# Mutating a minibinder against a BrnT family toxin

A phenylalanine at the very end of the target sequence was the landmark of this site, which joined a hydrophobic patch to a rim of charged side chains. The target was a BrnT family toxin from Pseudomonadota, and the binder was a 76-residue helical minibinder. All structures and binding outcomes here were computed, and none was measured.

Target sequence: MSGGADTKLEWDQAKAETNEAKHGVSFERARASEFDTALIVEDDRADYGETRLVAIGLIGSRVHVIVYTERGDTCRVISLRKANRREIDIYVQSF

Starting binder: QEEEEEEESEEERIENAIILFFLMKKYFRRVRSKIKFRKMKRVLKRLYRFFKSTGNEDLAEEVERLIRRVEKMLEQ

Predicted complex (target, then binder):
């Protein structure tokens, strides 16, 4: 994930609805993500058949956690939620 | 009484912004590279705009003071 204005986002609408019901956050909010300042790590704890990435970063003034995959210049959002206190601490420490 | 919307109130958004700012102040002393200072500055500018937009002028001034310290580190 290169991050920036040219990055395209997509998602499955049914997944977006499930995520919003569970976490209270619309996937549309991911369009405002500050990927340039995010901590991005590869989630390699399981073989998903494709690379999953976790970004801890700002949407507006609030730190969020985005799980996504990359396909070319497109990021497919899988989950999005607000970061908890420990994740905010990890985010700041990664500077 | 708050229902099960899970949306953060303005007060909760302010509280979380304060937590982020406090952590950045704490870790400022440990930052040793210009790349990291530049990242810090970008996040601090977001906080500044947020505190200004929510009427938190004292907090916005504190953020601005840290921005100036970061800018000084970037100059030297």
């Amino acid at each position: 994930m290169s991050g920036g204005a040219d990055t395209k986002l997509e998602w499955d609408q049914a997944k977006a609805e499930t995520n919003e019901a569970k976490h209270g956050v619309s996937f549309e909010r991911a369009r405002a993500s500050e990927f340039d300042t995010a901590l991005i790590v590869e989630d390699d704890r399981a073989d998903y058949g494709e690379t999953r990435l976790v970004a801890i970063g700002l949407i507006g003034s609030r730190v969020h956690v985005i799980v996504y995959t990359e396909r070319g210049d497109t990021c497919r959002v899988i989950s999005l939620r607000k970061a908890n206190r420990r994740e905010i601490d990890i985010y700041v420490q990664s500077f | 009484q708050e229902e099960e919307e899970e949306e953060e109130s303005e007060e909760e958004r302010i509280e979380n912004a304060i937590i982020l700012f406090f952590l950045m102040k704490k870790y400022f002393r440990r930052v040793r590279s210009k790349i990291k200072f530049r990242k810090m500055k970008r996040v601090l500018k977001r906080l500044y705009r947020f505190f200004k937009s929510t009427g938190n002028e004292d907090l916005a001034e504190e953020v601005e003071r840290l921005i100036r310290r970061v800018e000084k580190m970037l100059e030297q």

In the starting model, the binder's first helix laid Leu20, Leu23, Met24 and Tyr27 along the target's last helix. Its second helix gathered Lys36, Met40 and Val43 around target Phe95. Salt bridges joined binder Glu8, Arg42 and Arg46 to target Arg62, Asp36 and Glu34, respectively. Each mutant was made from, and compared with, the best design so far, called the incumbent.

## Y27F

Y27F on the binder left predicted binding level with the incumbent. Tyr27, in the first helix, had hydrogen-bonded to target Asp89 and Gln93 while resting against Val92 and Gln93. Phenylalanine gave up those bonds, kept the packing and reached target Phe95, suggesting that the hydroxyl was dispensable or that the added contact offset its loss. The mutation was not kept.

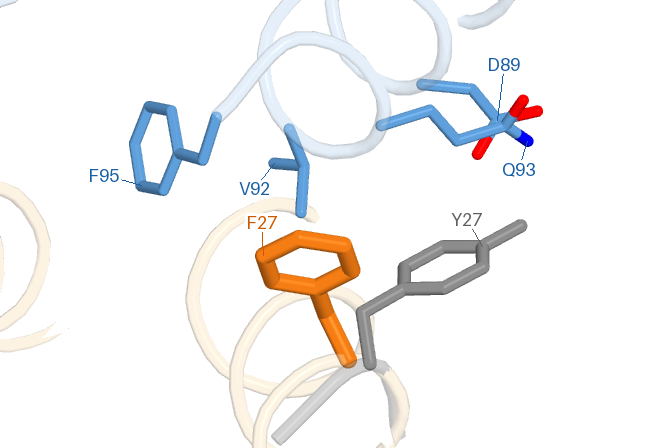
Y27F, with the old side chain in gray, the new one in orange, and target Asp89, Val92, Gln93 and Phe95 in blue. Dashes in these pictures mark polar contacts in a single prediction; a bond that most other predictions lack is treated as absent in the text.

## E6R/E8M/L47F

The E6R/E8M/L47F mutant's engagement with the target was predicted to fade. In the binder's opening loop, Met8 still touched target Arg62 and Lys82 but could not form a salt bridge, and Arg6 found no steady partner. Phe47, like the leucine before it, only grazed target Ser61. Binder Arg13 gained a backbone hydrogen bond to Ser61, but the first helix lost contacts with target Arg85 and Ile88. That shift may have been the cost, though it could not be traced to one mutation.

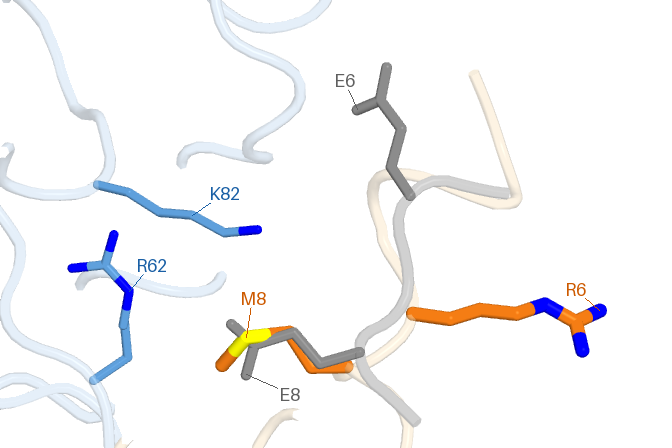
E8M and E6R near target Arg62 and Lys82, with the old binder laid onto the new pose.

## L20I

For L20I, predicted affinity declined from that of the incumbent. Leu20 had sat among target Val63, Ile88 and Tyr91, and with isoleucine there the binder could not be placed reliably. Isoleucine is as hydrophobic as leucine but branches closer to the backbone, so shape probably mattered in this part of the first helix.

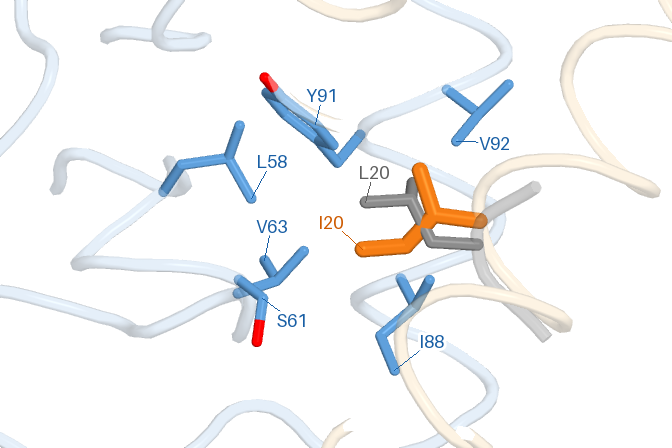
L20I among target Val63, Ile88, Tyr91 and their neighbors.

## E8D/R46L/L47E

E8D/R46L/L47E was worth a look because it impaired modelled binding. The complex was too uncertain for new contacts to be read. Chemically, the mutations shortened the acid paired with target Arg62, removed the charge paired with target Glu34, and replaced a second-helix leucine with an acid. Any of these could have contributed.

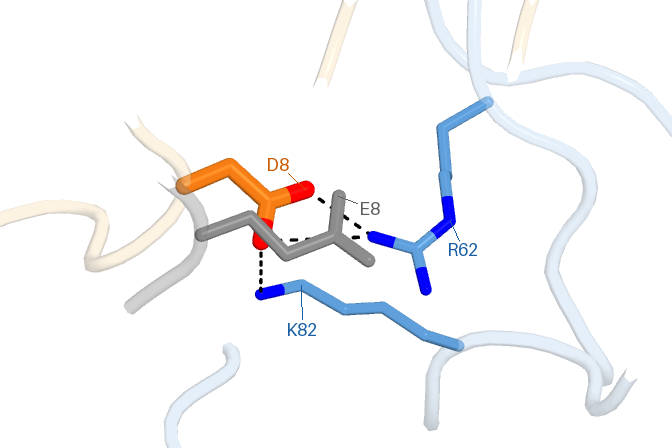
E8D beside target Arg62 and Lys82.

## M24L

M24L on the binder kept predicted binding flat. Leucine lay against target Val92 and Phe95 just as methionine had, and binder Lys39 picked up a contact with target Thr37. Either medium-sized hydrophobic side chain seemed to suit this first-helix position. The starting design remained the incumbent.

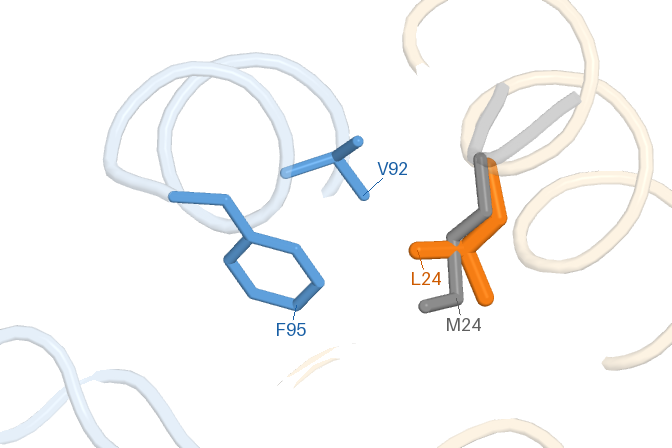
M24L against target Val92 and Phe95.

## R42K

The R42K mutant's engagement with the target was predicted to intensify. Arg42, in the second helix, had formed a salt bridge with target Asp36 and leaned on both Asp36 and Thr37. Lysine kept the bridge and the Thr37 contact. Its slimmer tip may have fitted this acidic edge more easily, but the contacts offered no clear explanation. R42K was carried forward as the new incumbent.

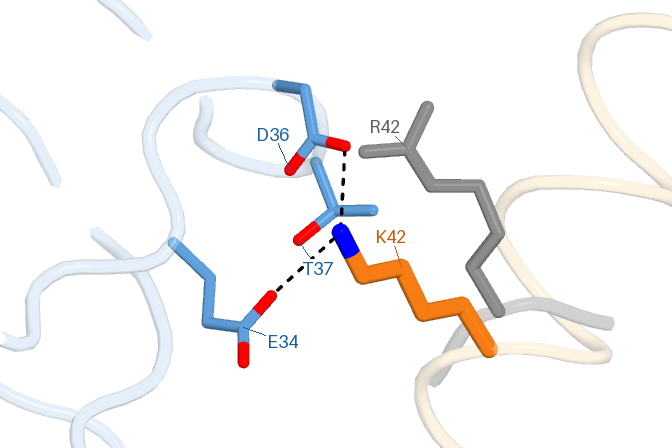
R42K near target Glu34, Asp36 and Thr37.

## L20T

For L20T, computed affinity fell below the incumbent's. Threonine touched only target Ile88, giving up Val63 and Tyr91. Elsewhere, binder Met40 lost target Phe95, although Tyr27 gained a hydrogen bond to target Asp89. Small, polar and branched near the backbone like isoleucine, threonine probably could not fill the hydrophobic space as leucine did.

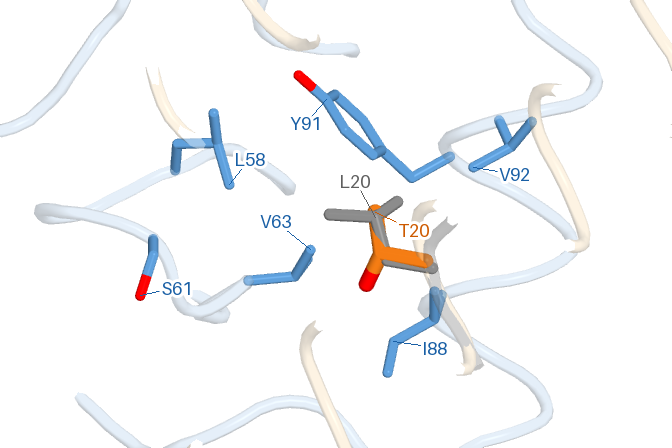
L20T with target Val63, Ile88, Tyr91 and nearby residues.

## N16Y/M40W/R46F

N16Y/M40W/R46F was notable for weakening predicted binding. Tyr16 kept the asparagine's contact with target Arg62 and added Ile88, while Trp40 took over from methionine on target Phe95. Phe46 lay against target Glu34 and Leu58 without the former salt bridge, and binder Tyr27 gained a hydrogen bond and packing with target Asp89. The lost charge pair or the extra bulk may have outweighed the added contacts.

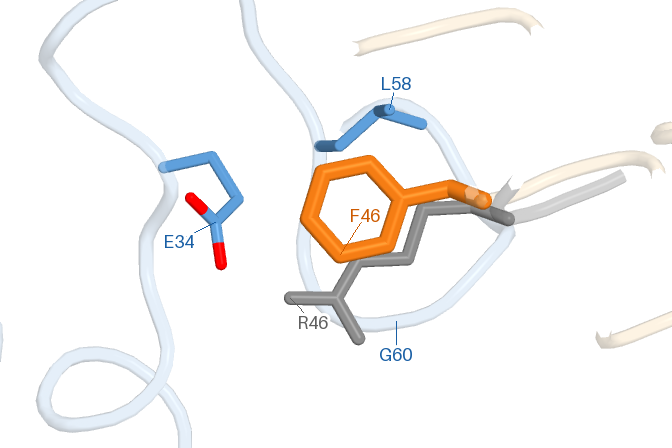
R46F beside target Glu34, Leu58 and Gly60.

## N16H/K42L/R46F

N16H/K42L/R46F on the binder sent predicted binding far below the incumbent's. No trustworthy arrangement of the complex emerged. Lys42 and Arg46 had paired with target Asp36 and Glu34, so making both hydrophobic plausibly left that acidic edge without partners. Any effect of His16, which replaced a neighbor of target Arg62, could not be separated out.

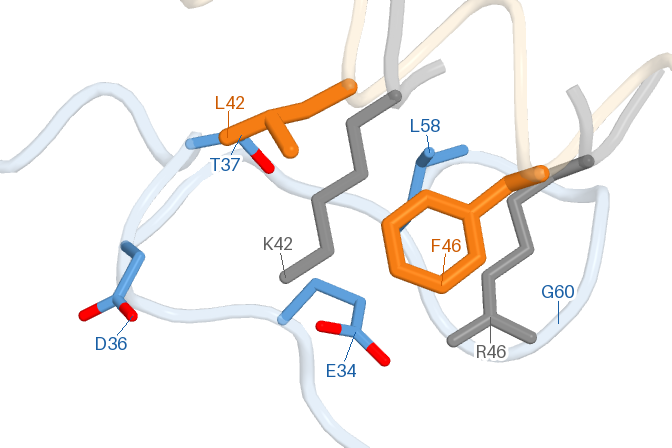
R46F and K42L near target Glu34, Asp36, Thr37 and Leu58.

## E8Y

The E8Y mutant's modelled engagement with the target faded sharply. Tyrosine in the opening loop still touched target Lys82 but lost the salt bridge to Arg62. Binder Glu7 came close to target Glu20, a like charge, and binder Arg46 traded packing on target Leu58 for Glu34. The large drop may have reflected these wider changes more than the missing bridge itself.

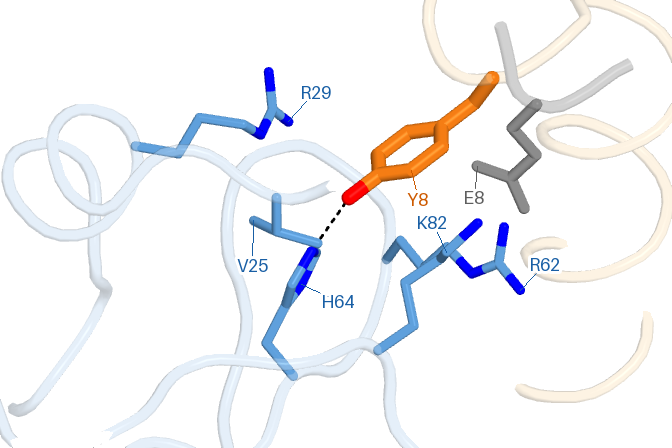
E8Y among target Val25, Arg29, Arg62, His64 and Lys82.

## L23W/K36W/K42H

For L23W/K36W/K42H, expected affinity declined steeply. Leu23 had nestled against target Ile88, Asp89 and Val92, Lys36 had hydrogen-bonded to the backbone of target Phe95, and Lys42 had paired with target Asp36. The mutant had no dependable placement, so crowding by the tryptophans and charge loss at the mostly neutral histidine were only possible explanations.

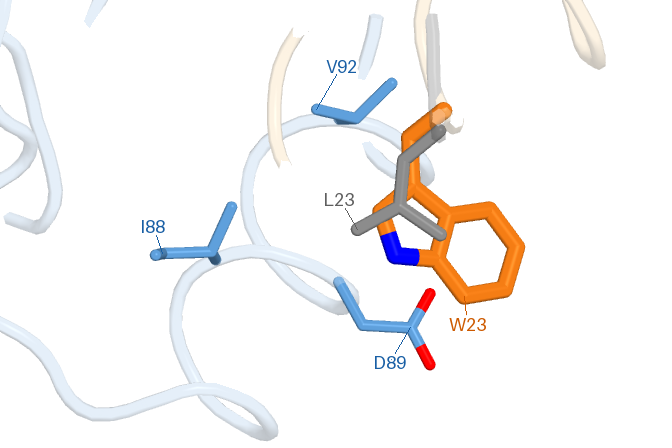
L23W against target Ile88, Asp89 and Val92.

## E10L/K42R/R46K

E10L/K42R/R46K merited a look because it reduced predicted binding. Position 10 had no steady target contact before or after. Arg42 and Lys46 preserved the salt bridges to target Asp36 and Glu34, but Lys46 lacked the arginine's contact with target Leu58. That loss, the reversal of R42K or an indirect effect of Leu10 could have been responsible. Keeping both charge pairs was evidently not enough.

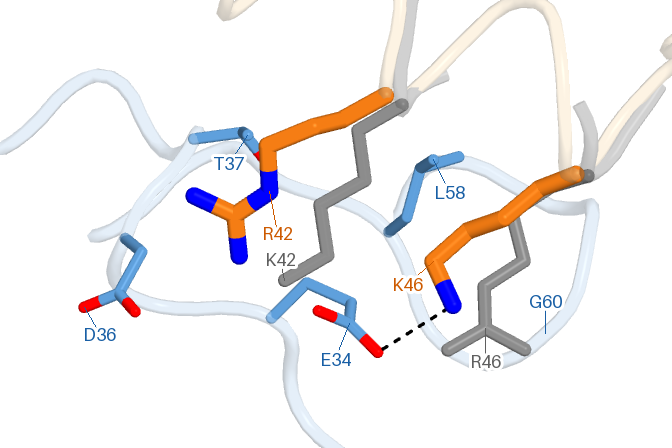
R46K and K42R near target Glu34, Asp36, Thr37 and Leu58.

## M24L/Y27R/L74I

M24L/Y27R/L74I on the binder raised predicted binding far above the incumbent's. In the incumbent, Tyr27 had simply rested on target Val92 and Gln93. Arg27 kept both contacts, reached Phe95 and hydrogen-bonded to the backbone of Gln93. Leu24 held the methionine's place on Val92 and Phe95, Ile74 in the third helix made no steady target contact, and binder Leu23 lost target Ile88.

Arginine can suit the end of a target helix, offering a long stem for packing and a positive tip for exposed carbonyls. M24L alone had also changed little earlier. Still, neither Y27R nor L74I was tested singly, so the gain belonged to the set. All three mutations joined R42K in the new incumbent.

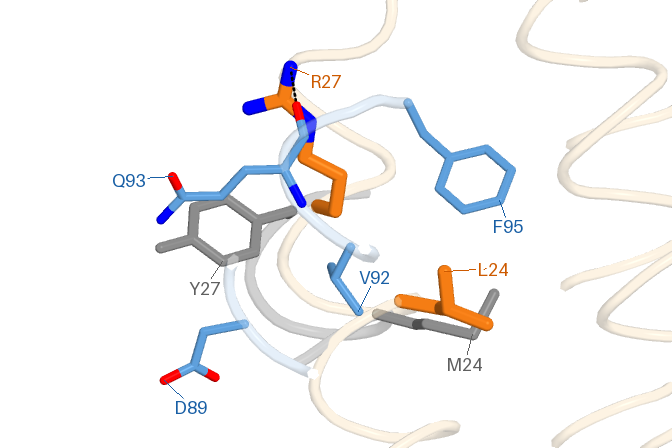
Y27R and M24L beside target Asp89, Val92, Gln93 and Phe95.

## E6A/E8F/R46Q

The E6A/E8F/R46Q mutant's engagement with the target was predicted to remain steady. Neither Ala6 nor Phe8 held a target contact, and the salt bridges to target Arg62 and Glu34 disappeared, as did binder Ile19's contact with target Arg85. However, Gln46 stayed on target Leu58 and hydrogen-bonded to the backbone of Gly60, while binder Asn16 gained a hydrogen bond to Arg62. These bonds may have made up the difference. The incumbent stayed.

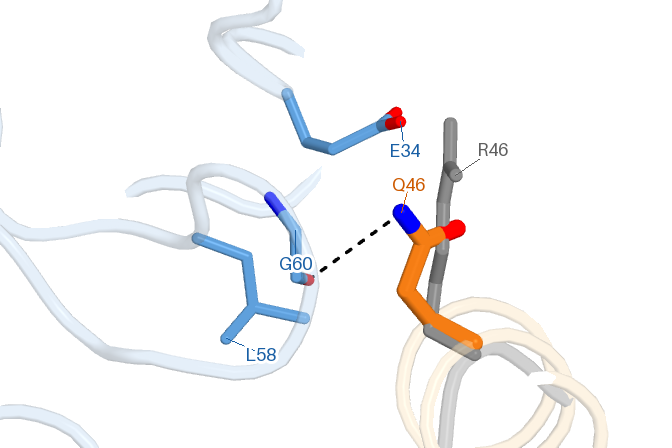
R46Q near target Glu34, Leu58 and Gly60.

## M40V

For M40V, predicted affinity showed no real departure from the incumbent's. Valine in the second helix still touched target Phe95. Binder Arg27 lost its contact with that ring, while Leu23 gained one with target Asp89. A smaller hydrophobic residue appeared sufficient here, but it was not adopted.

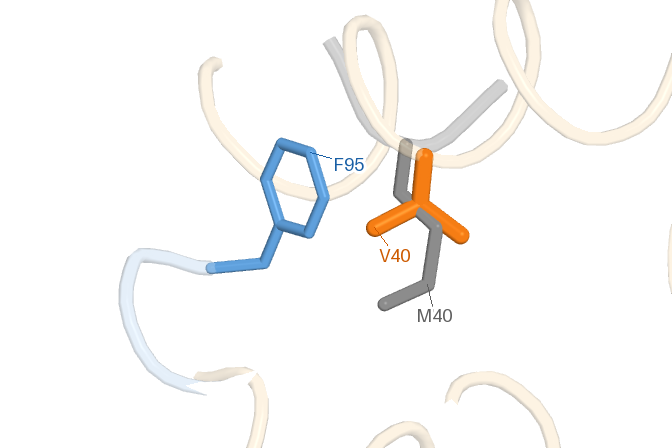
M40V beside target Phe95.

## L24F/R27Y/K36N

L24F/R27Y/K36N was of interest because it greatly impaired computed binding. Phe24 added target Tyr91 to the leucine's contacts, and Tyr27 reproduced those of arginine. Asn36 exchanged the lysine's packing on target Phe95 and hydrogen bond to the Ser94 backbone for a backbone-to-backbone bond with Phe95. Binder Asn16 and Leu23 also gained interactions, so the contacts did not readily explain the drop. Removing two positive charges near the target's C-terminus was one possible cause.

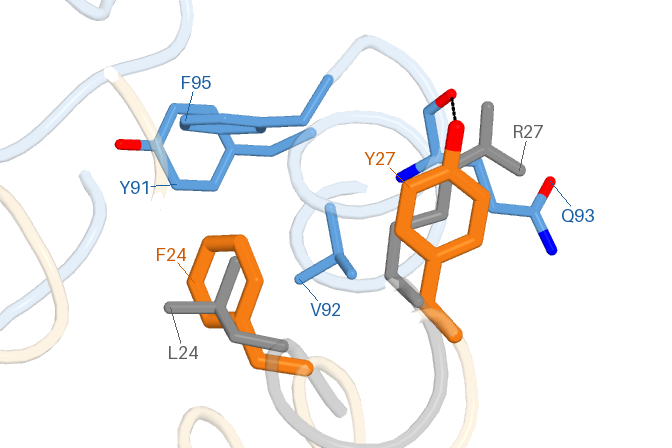
R27Y and L24F against target Tyr91, Val92, Gln93 and Phe95.

## E8Q

E8Q on the binder left predicted binding about where it was. Gln8 let go of target Arg62 and Lys82, but binder Glu12 formed its own salt bridge with Arg62. A nearby acid apparently could stand in for Glu8. The mutation was not kept.

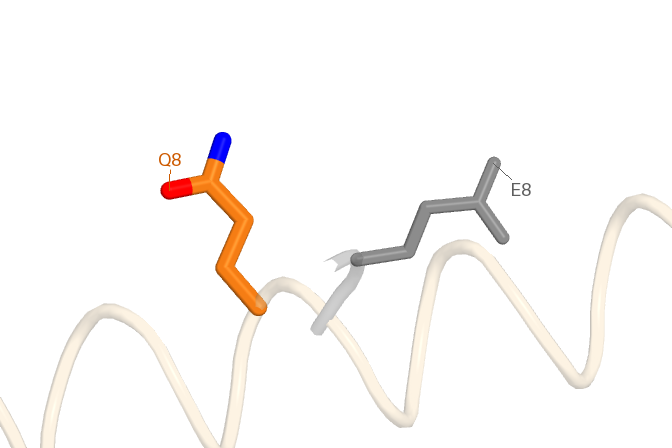
E8Q, with the old binder laid onto the new pose and no target residue close enough to draw.

## The final design: M24L/Y27R/R42K/L74I

The best design overall carried M24L/Y27R/R42K/L74I. It was predicted to bind far better than the starting binder, and its interface was modelled with confidence.

Final binder: QEEEEEEESEEERIENAIILFFLLKKRFRRVRSKIKFRKMKKVLKRLYRFFKSTGNEDLAEEVERLIRRVEKMIEQ

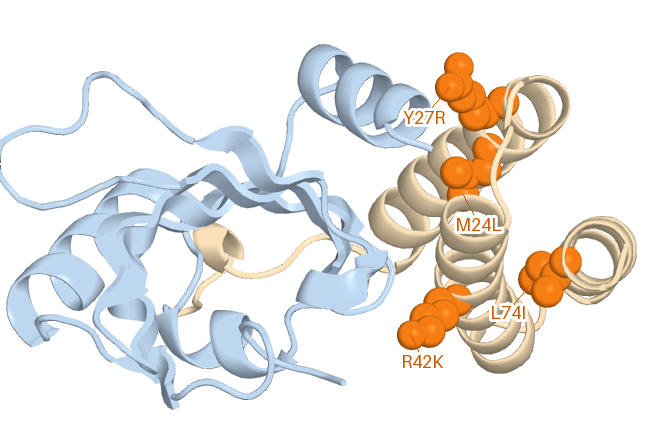
The whole final complex, with the target in pale blue, the binder in pale orange and the side chains that differ from the start as orange spheres.

## What the predictions favored

The predictions favored a hydrophobic center built from aliphatic side chains. Binder Leu20 covered target Val63 and Tyr91, Leu23 and Leu24 met Val92, and Leu24, Met40 and Val43 surrounded Phe95. Position 20 preferred leucine to both alternatives tried, whereas 24 accepted methionine or leucine and 40 accepted methionine or valine.

Around that center, the models favored long, positive side chains: binder Arg27 and Lys36 at the target's C-terminal backbone, lysine over arginine at 42 opposite target Asp36, and Arg46 spanning target Glu34 and Leu58. Glutamine at 46 was tolerated in one combination. Target Arg62 seemed best served by an acidic or hydrogen-bonding partner, which did not have to be binder Glu8.

The predictions argued against isoleucine or threonine at binder position 20 and tyrosine at 8. With less certainty, since the mutations came in groups, they also disfavored hydrophobic replacements at 42 and 46, bulky aromatics at 23, 24 and 40, and loss of the positive charges at 27 and 36.